# Mutating a nanobody against an Actinomycetes thioesterase

The target is a thioesterase from Actinomycetes: MHIRTVTPKPAARVHLIGFPGAGGSQTHFRRWDSALGPWIRLSVVDPWSLYFAAQAAEVDSLPDLASLLLPELAVSDSRFVLAGHSFGALLAYETARQLDEGRHGDRLAGLVAMAQRAPTTPAPERISHLGDDRLLRFLRDMGGTPEEVFAEPELLDLLLGRLRDEIRLSERYRDTRAEPLDRPLRVYFGDQDSGIAPIEARKWTKSVTGDHVLRTFPGGHFFPFDDFQVVSALLEDTLTKEPLHDIQN

The starting nanobody, numbered sequentially along its chain, is: QVQLVETGGGLVQAGGSLRLSCAASGSTEDIDEMGWFRQAPGKEREFVATIFLDIPITYYADSVKGRFTISRDNGKNMVYLQMHSLKPEDTAIYYCAADEDYFTFKAEDWDYWGQGTQVTVSS

The two are predicted to dock like this:
């Protein structure tokens, strides 16, 4: 399975799904689990499981990548909140769109976009064609990669290959849908994130309409994972400590 | 749930060899990585070796490189640790571990653990 549950929570009625950024791992979002109660199940998209499935299926677009996740969402009766960081914000958005366009759209409870451009705007810089040294700096700046990987050429080459593919899919992605997604939206940005300007938050509201919150937090590109401020704000802004009834079930 | 069962521990003289086996059972479809850790008396559990289950990549702690080999059997959910040139400092309880992610080297980050098997290397 590509969507990996951190802790089984049989009483949970809200399923929070974390989407890691390019070159990332499950580790960043998994830390959120300690801040969540029994009513919210946390799962994280496994970037490696998804990458190997994408290689086997010859995936060449972000929409095709998102389509690999839909079967796992279709078998659940939970209400979904999709929370994406960086690359994962665009993947979460496209997954939300495909979920909404299918027979399970009523299960989509919200979208959280963190540290990423709006899906209708072009990528500000194309870095997928750069040499390994530039991508290595990108990977080190992201954090969360064990030092053992950098010391082992075979492990590093594998991770750089995945990173390059994820960046390429992101750079080629521009949503051209005419109608906005009518679901709750949260757009979170770090005030020290030099790669993404706060004005990008407003552009998201043209792609996703409905109840929305636009917030800036202290920190850089990885601000959602420095402490529990972001997950606490998400609980306040979108999630509840009590069970939500599934209207369609 | 995933259940891990180690076998193959025992007493061996320095310079000798042992082969440890780990059988994984239960809901194993999400396991990406399996590995071995060890814990000597009075010490913290330390990483020994790991193998990725979907691709032929292995990684070893410096202290065991060239002496230990991790391998797997695709048809049986089995992972092996072949140990050669054993030293008294290799004496420990050896734990099989499994994880639902890749590149997991710290013991605290692994999802599933076996009960351990004792390896004792006499001088």
């Amino acid at each position: 399975m590509h969507i990996r549950t951190v802790t089984p929570k049989p009483a949970a009625r809200v399923h929070l799904i974390g989407f890691p950024g390019a070159g990332g791992s499950q580790t960043h979002f998994r830390r959120w689990d300690s801040a969540l109660g029994p009513w919210i199940r946390l799962s994280v998209v496994d970037p490696w499981s998804l990458y190997f499935a994408a290689q086997a299926a010859e995936v060449d677009s972000l929409p095709d990548l998102a389509s690999l996740l839909l079967p796992e969402l279709a078998v659940s009766d939970s209400r979904f909140v999709l929370a994406g960081h960086s690359f994962g914000a665009l993947l979460a958005y496209e997954t939300a769109r495909q979920l909404d366009e299918g027979r399970h759209g009523d299960r989509l409870a919200g979208l959280v976009a963190m540290a990423q451009r709006a899906p209708t705007t072009p990528a500000p810089e194309r870095i997928s064609h750069l040499g390994d040294d530039r991508l290595l700096r990108f990977l080190r700046d992201m954090g969360g990669t064990p030092e053992e990987v950098f010391a082992e050429p075979e492990l590093l080459d594998l991770l750089l290959g995945r990173l390059r593919d994820e960046i390429r899919l992101s750079e080629r992605y521009r949503d051209t849908r005419a109608e906005p997604l009518d679901r709750p939206l949260r757009v979170y940005f770090g005030d020290q994130d030099s790669g993404i300007a706060p004005i990008e938050a407003r552009k998201w509201t043209k792609s996703v309409t409905g109840d929305h919150v636009l917030r800036t937090f202290p920190g850089g590109h990885f601000f959602p994972f420095d402490d529990f401020q972001v997950v606490s704000a998400l609980l306040e802004d979108t999630l509840t400590k009590e069970p939500l009834h599934d209207i369609q079930n | 749930q995933v259940q891990l069962v180690e076998t193959g521990g025992g007493l061996v003289q320095a310079g000798g060899s042992l082969r440890l086996s780990c059988a994984a059972s239960g809901s194993t479809e999400d396991i990406d990585e399996m590995g071995w850790f060890r814990q000597a008396p009075g010490k913290e559990r330390e990483f020994v070796a790991t193998i990725f289950l979907d691709i032929p990549i292995t990684y070893y702690a410096d202290s065991v490189k060239g002496r230990f080999t991790i391998s797997r059997d695709n048809g049986k959910n089995m992972v092996y640790l072949q140990m050669h040139s054993l030293k008294p400092e290799d004496t420990a309880i050896y734990y099989c571990a499994a994880d639902e992610d890749y590149f997991t080297f710290k013991a605290e980050d692994w999802d599933y653990w076996g009960q351990g098997t004792q390896v004792t290397v006499s001088s």

All structures and outcomes here come from prediction, not measurement.

## Candidate 1

True or false: F to Y at position 105, with D to E at position 111, is predicted to improve on the starting design's binding.

Result: False; predicted binding weakens, and the starting design remains the current lead. In CDR3, binder F105 rests against target P146, E148, V149 and L155, while binder D111 has no steady partner. A hydroxyl may suit that largely nonpolar patch poorly, but the candidate cannot be placed reliably and neither mutation is tested alone.

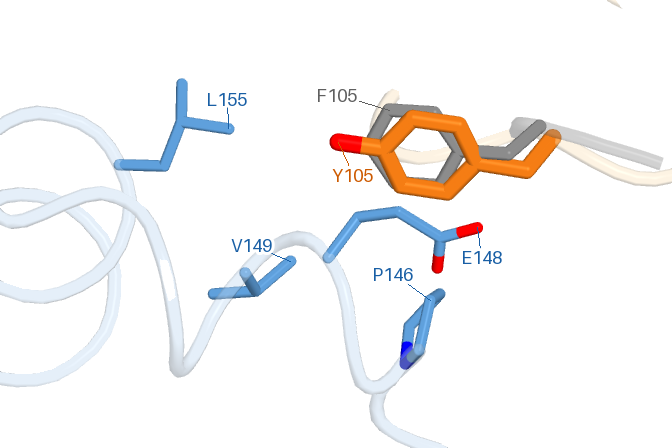
F to Y at position 105, overlaid on the earlier pose, with the old side chain gray, the new one orange, and target P146, E148, V149 and L155 blue. Here and below, any dashes link polar atoms that lie close in one sampled model; only those that persist from model to model count as bonds in the text.

## Candidate 2

Does I to L at position 57 retain, exceed or fall short of the current lead's predicted binding?

Result: It exceeds it and is carried forward. The CDR2 isoleucine only grazes target E154, L155 and L158, whereas leucine settles against E154. Moving the side chain's branch outward probably improves the fit to the glutamate's carbon stem.

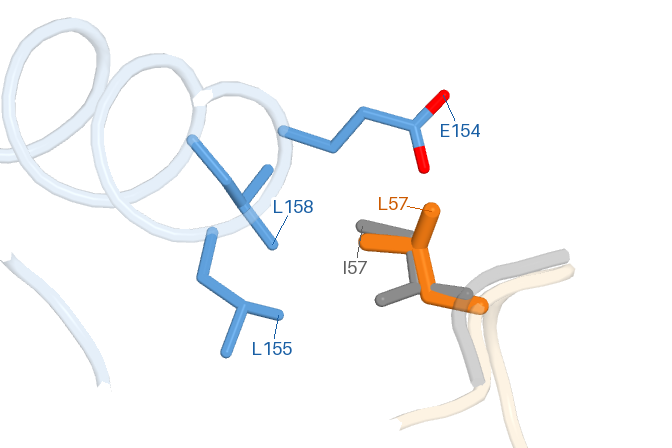
I to L at position 57, beside target E154, L155 and L158.

## Candidate 3

Is L to R at position 57, with F to W at position 103, likely to hurt the interaction?

Result: Yes, predicted binding falls sharply, so both are dropped. Binder L57 lies against target E154, and binder F103 against the hydrophobic target residues W48, V149 and L155. No dependable pose emerges for the candidate. Tryptophan may be too bulky here, though the arginine could also be responsible.

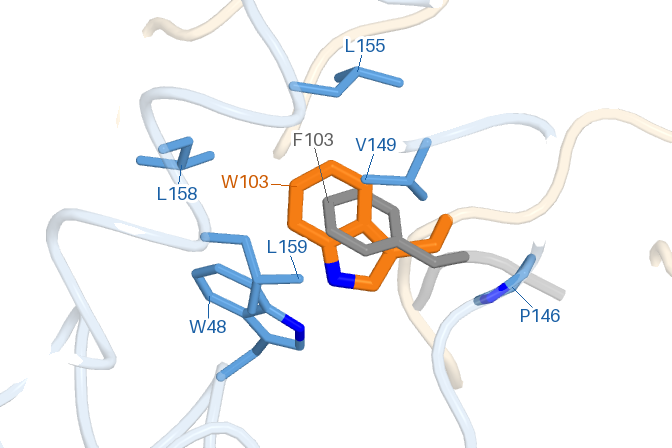
F to W at position 103, among target W48, P146, V149, L155, L158 and L159.

## Candidate 4

True or false: F to R at binder position 52 is expected to favor binding relative to the current lead.

Result: False; it is expected to disfavor binding strongly, and the lead stands. Binder F52, in CDR2, contacts target L155. The arginine variant cannot be placed with confidence, plausibly because a charged group is a poor substitute for a ring beside leucine.

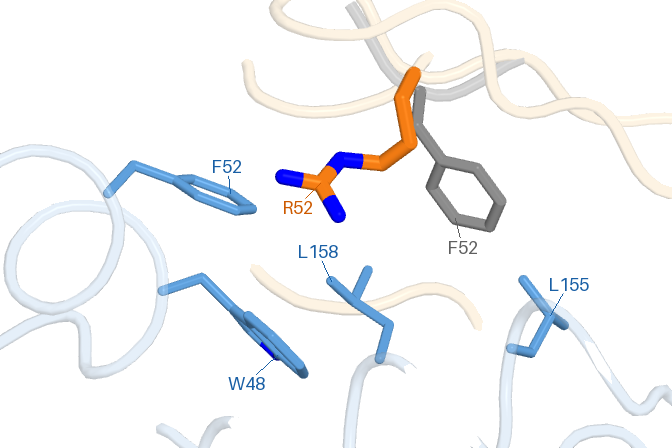
F to R at binder position 52, overlaid on the earlier pose, with target W48, F52, L155 and L158.

## Candidate 5

How does modelled binding compare with the current lead's after D to N at position 32, Y to W at 102, F to M at 105 and D to Y at 111?

Result: It falls far short, and none is kept. In the lead, binder D32 and D111 form salt bridges with target R4 and R30, respectively. Binder Y102 meets target W48 and F52, and binder F105 covers target P146, E148 and V149. Removing two charges while reshaping two aromatic contacts may disturb too much, but without a reliable pose the cause stays open.

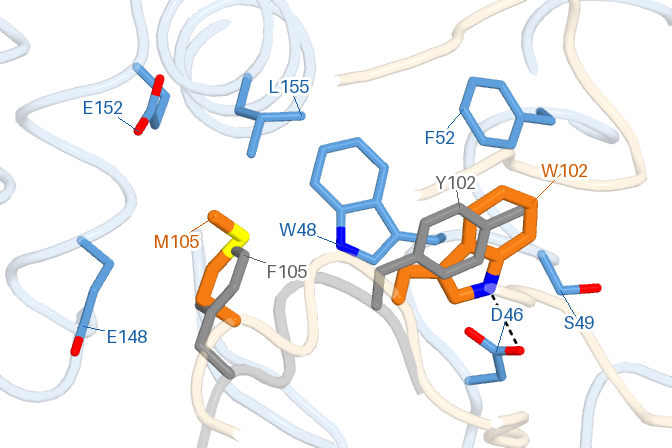
F to M at position 105 and Y to W at position 102, near target W48, F52, E148 and L155.

## Candidate 6

Would Y to N at position 59 be expected to harm the interaction?

Result: Yes, predicted binding is much weaker, so tyrosine stays. Binder Y59 spans target E148, E152 and L155. Asparagine is probably too short and polar to replace that broad ring surface, although the variant yields no trustworthy pose to confirm this.

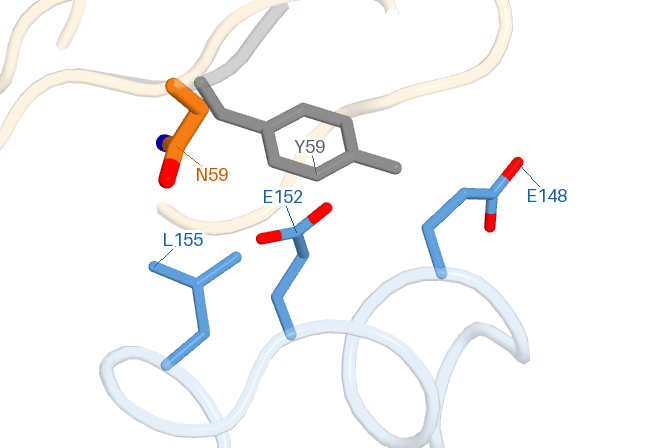
Y to N at position 59, facing target E148, E152 and L155.

## Candidate 7

True or false: D to Y at position 32, with L to W at position 57, gives better predicted binding than the current lead.

Result: False; the prediction is far worse, and both are discarded. Binder D32 pairs with the positive charge of target R4, and binder L57 touches target E154. Tyrosine cannot form that salt bridge, and either large ring might crowd the interface. The new contacts are too uncertain to tell.

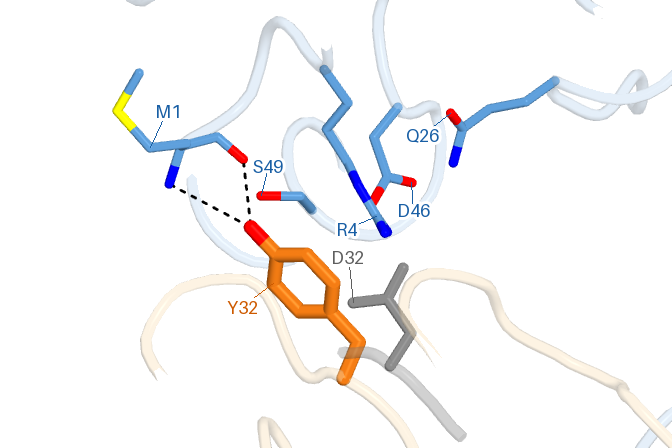
D to Y at position 32, near target M1, R4, Q26, D46 and S49.

## Candidate 8

With I to T at position 55 and W to F at position 110, does predicted binding match, exceed or trail the current lead's?

Result: It exceeds it by a wide margin, and both mutations join the lead. Binder residue 55 touches target F52 before and after, while residue 110 has no steady target contact in either form. Nearby, binder D54 gains contact with target F52, and binder L57 with target L158. The smaller side chains may let the loops settle closer, but neither earns the credit alone.

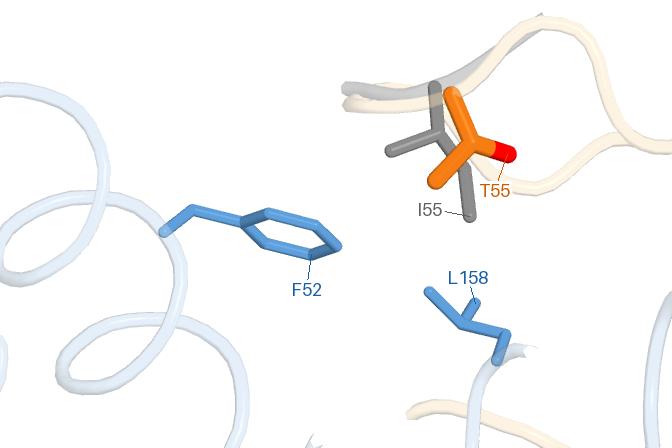
I to T at position 55, beside target F52 and L158.

## Candidate 9

Is F to L at position 103 likely to weaken the interaction?

Result: Yes, modelled binding drops steeply, so phenylalanine stays. Leucine still reaches target W48 and V149 but loses L155, and a salt bridge gained between binder D111 and target R30 does not compensate. This hydrophobic site seems to need the reach of the ring.

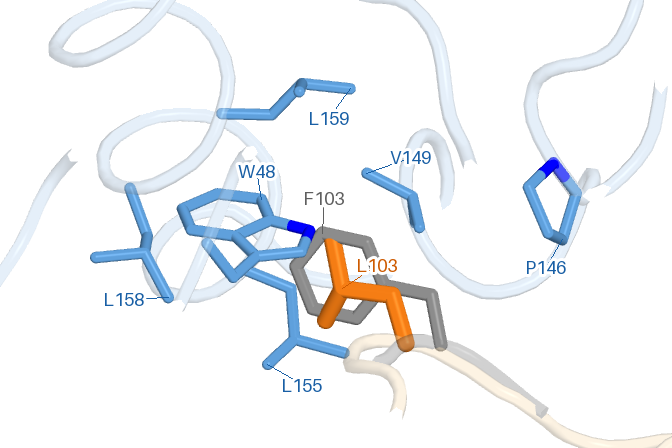
F to L at position 103, among target W48, P146, V149, L155, L158 and L159.

## Candidate 10

True or false: relative to the current lead, D to S at position 54 is predicted to favor binding.

Result: False; it is predicted to disfavor binding and is not kept. Both side chains lie against target F52, so the local contacts do not explain the decline. The salt bridge from binder framework residue K65 to target E152 disappears, which may contribute.

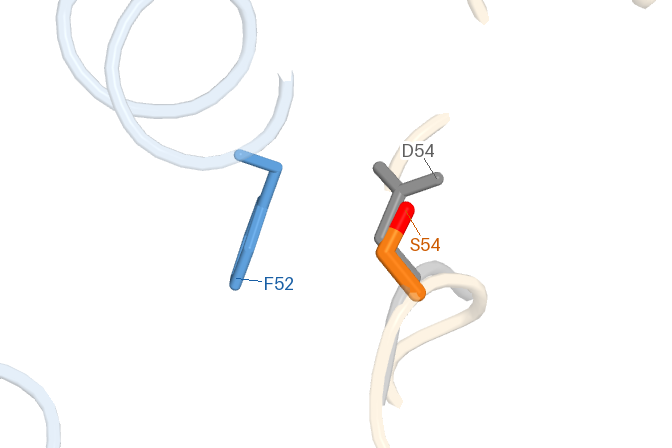
D to S at position 54, beside target F52.

## Candidate 11

Is the current lead's predicted binding retained, exceeded or reduced with D to E at position 30, D to K at 101, F to I at 103 and F to K at 105?

Result: It is greatly reduced, and the lead is unchanged. Binder D30 bonds with target M1 and R4, binder D101 touches target Q26, and binder F103 and F105 cover the patch around target V149. The candidate has no convincing pose. Losing both rings is a plausible cause, though the other mutations may matter too.

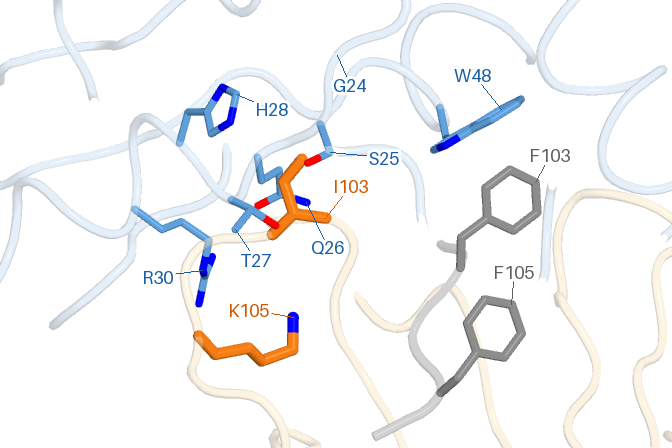
F to I at position 103 and F to K at position 105, overlaid on the earlier pose, with target residues including Q26, T27, R30 and W48.

## Candidate 12

Should D to N at position 32, with Y to H at position 59, be expected to hurt binding?

Result: Yes, predicted binding declines, and neither is adopted. Binder N32 hydrogen-bonds to target D46, relieving a like-charge pairing but giving up the salt bridge to target R4. Binder H59 keeps the tyrosine's contacts and adds a hydrogen bond to target E152.

Elsewhere, binder D101 gains hydrogen bonds to target Q26 and T27, while binder D30 and E100 lose theirs to target M1 and R4, respectively. The losses around the target's N-terminus may outweigh the gains.

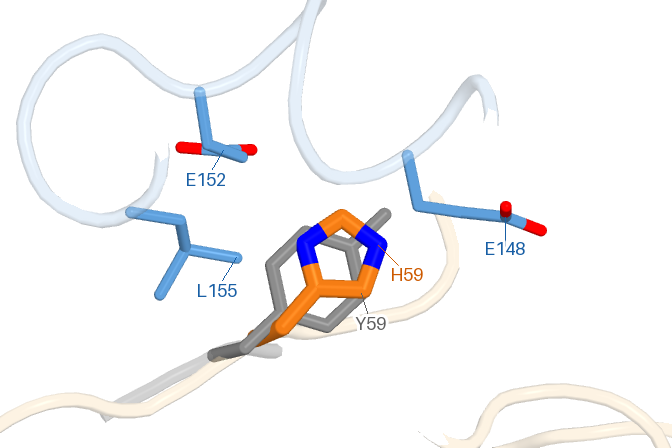
Y to H at position 59, facing target E148, E152 and L155.

## Candidate 13

True or false: D to I at position 30, with D to L at position 111, improves on the current lead's modelled binding.

Result: True; modelled binding improves, and both are carried forward. Binder I30 gives up the salt bridge to target R4 and the hydrogen bond to target M1, but keeps its packing and backbone hydrogen bond with R4. Binder L111 rests on target R30, which the aspartate only brushes in the preceding lead.

Binder D99 also gains a salt bridge to target R30, and binder D101 gains contact with target S25 and a hydrogen bond to the Q26 backbone. Binder T55 loosens from target F52. Nonpolar packing along the arginines may help, though the two mutations cannot be judged separately.

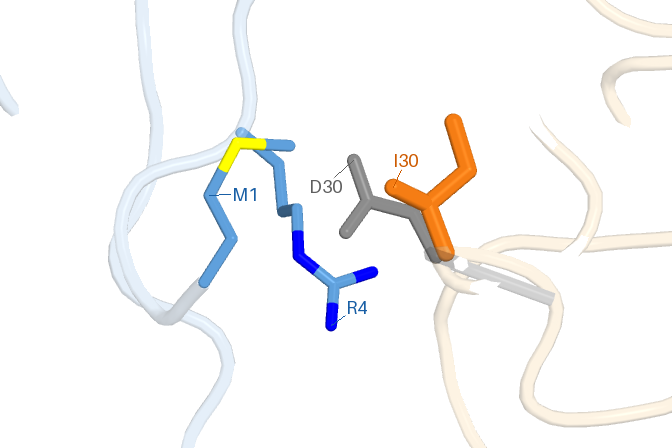
D to I at position 30, beside target M1 and R4.

## Candidate 14

Does a candidate with E to S at position 29, E to Q at 33, L to I at 53 and P to D at 56 retain, exceed or fall short of the current lead's predicted binding?

Result: It roughly retains it, and the lead stays. None of these binder positions touches the target steadily before or after, which probably explains their tolerance. Binder T55 gains contact with target L158, with no clear net benefit.

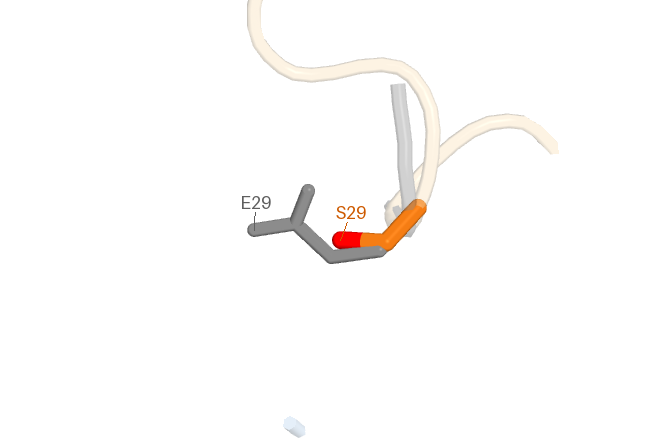
E to S at position 29, with no target residue near enough to draw.

## Candidate 15

Are D to G at position 54, T to V at 55, P to D at 56 and T to V at 104 together likely to hurt the interaction?

Result: No, they are predicted to help, and this becomes the current lead. Binder V55 sits against target L158, which threonine only skims, while binder G54 gives up contact with target F52. Binder D56 has no steady partner, and V104 just grazes target T27. Binder D101 loses its contact with target S25, and binder D109 its backbone hydrogen bond to target R30. Replacing a hydroxyl with a methyl beside target L158 could explain the gain, but that mutation is not isolated.

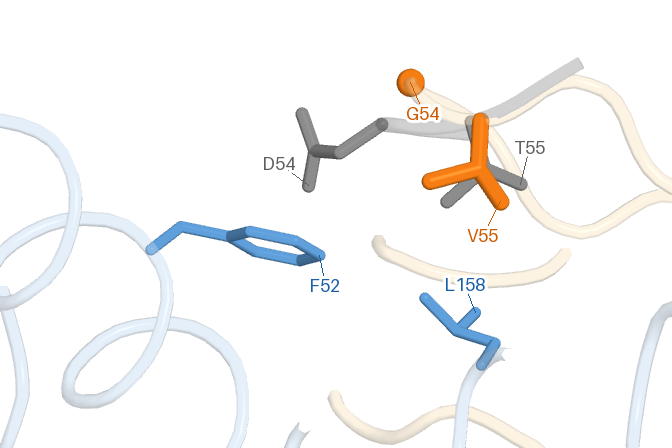
T to V at position 55 and D to G at position 54, beside target F52 and L158.

## Candidate 16

True or false: F to G at position 103 is expected to strengthen binding over the current lead.

Result: False; expected binding is far weaker, and the mutation is rejected. Binder F103 now contacts target W48, V149, L155, L158 and L159, whereas glycine scarcely reaches target P146. Binder Y102 also loses target L158. Removing the ring probably leaves the hydrophobic site unfilled.

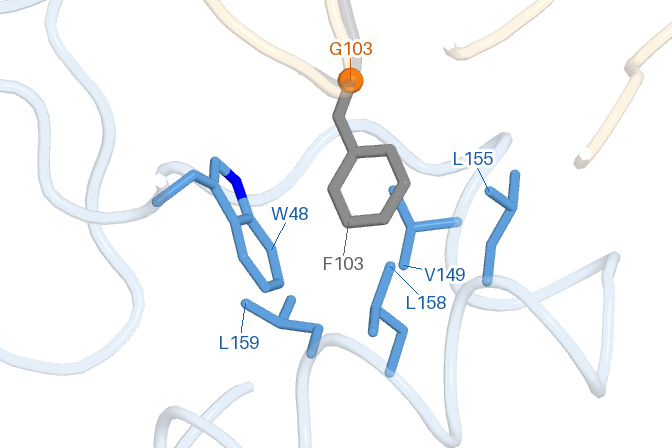
F to G at position 103, among target W48, V149, L155, L158 and L159.

## What the target wants

Candidate 15 is the best design overall, with a confidently modelled interface and far better predicted binding than the start: QVQLVETGGGLVQAGGSLRLSCAASGSTEIIDEMGWFRQAPGKEREFVATIFLGVDLTYYADSVKGRFTISRDNGKNMVYLQMHSLKPEDTAIYYCAADEDYFVFKAEDFLYWGQGTQVTVSS

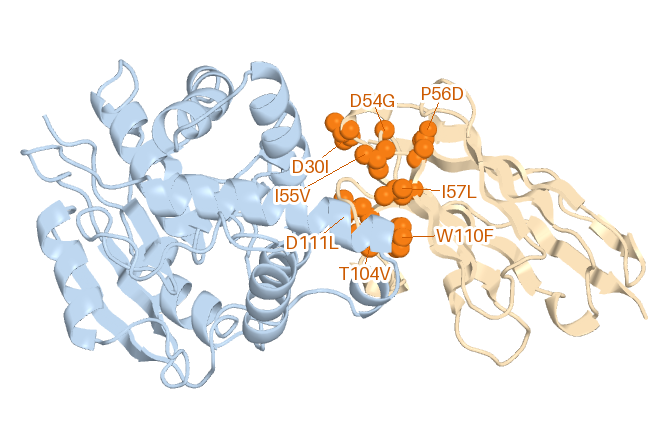
The whole final complex, with the target pale blue, the binder pale orange and side chains that differ from the start as orange spheres.

The predictions favor aromatic coverage of the target surface around W48, V149, L155 and L158. Binder F103, F52 and Y59 have the clearest support, since each single replacement tried is very costly. Binder Y102 and F105 extend that coverage, although they are mutated only in combinations.

Around those rings, the predictions favor modest aliphatic side chains: binder L57 on its own evidence, and I30, V55 and L111 as members of improving groups. Binder F110 also arrives with a large gain, despite lacking steady contact. In the final model, binder K65, D99 and E100 supply opposite charges for target E152, R30 and R4, respectively.

The predictions argue against shrinking the central rings or exchanging them for charged residues, and every combination that introduces tryptophan fares badly. Extra hydrogen bonds or salt bridges do not guarantee a better prediction, so preserve the hydrophobic fit first.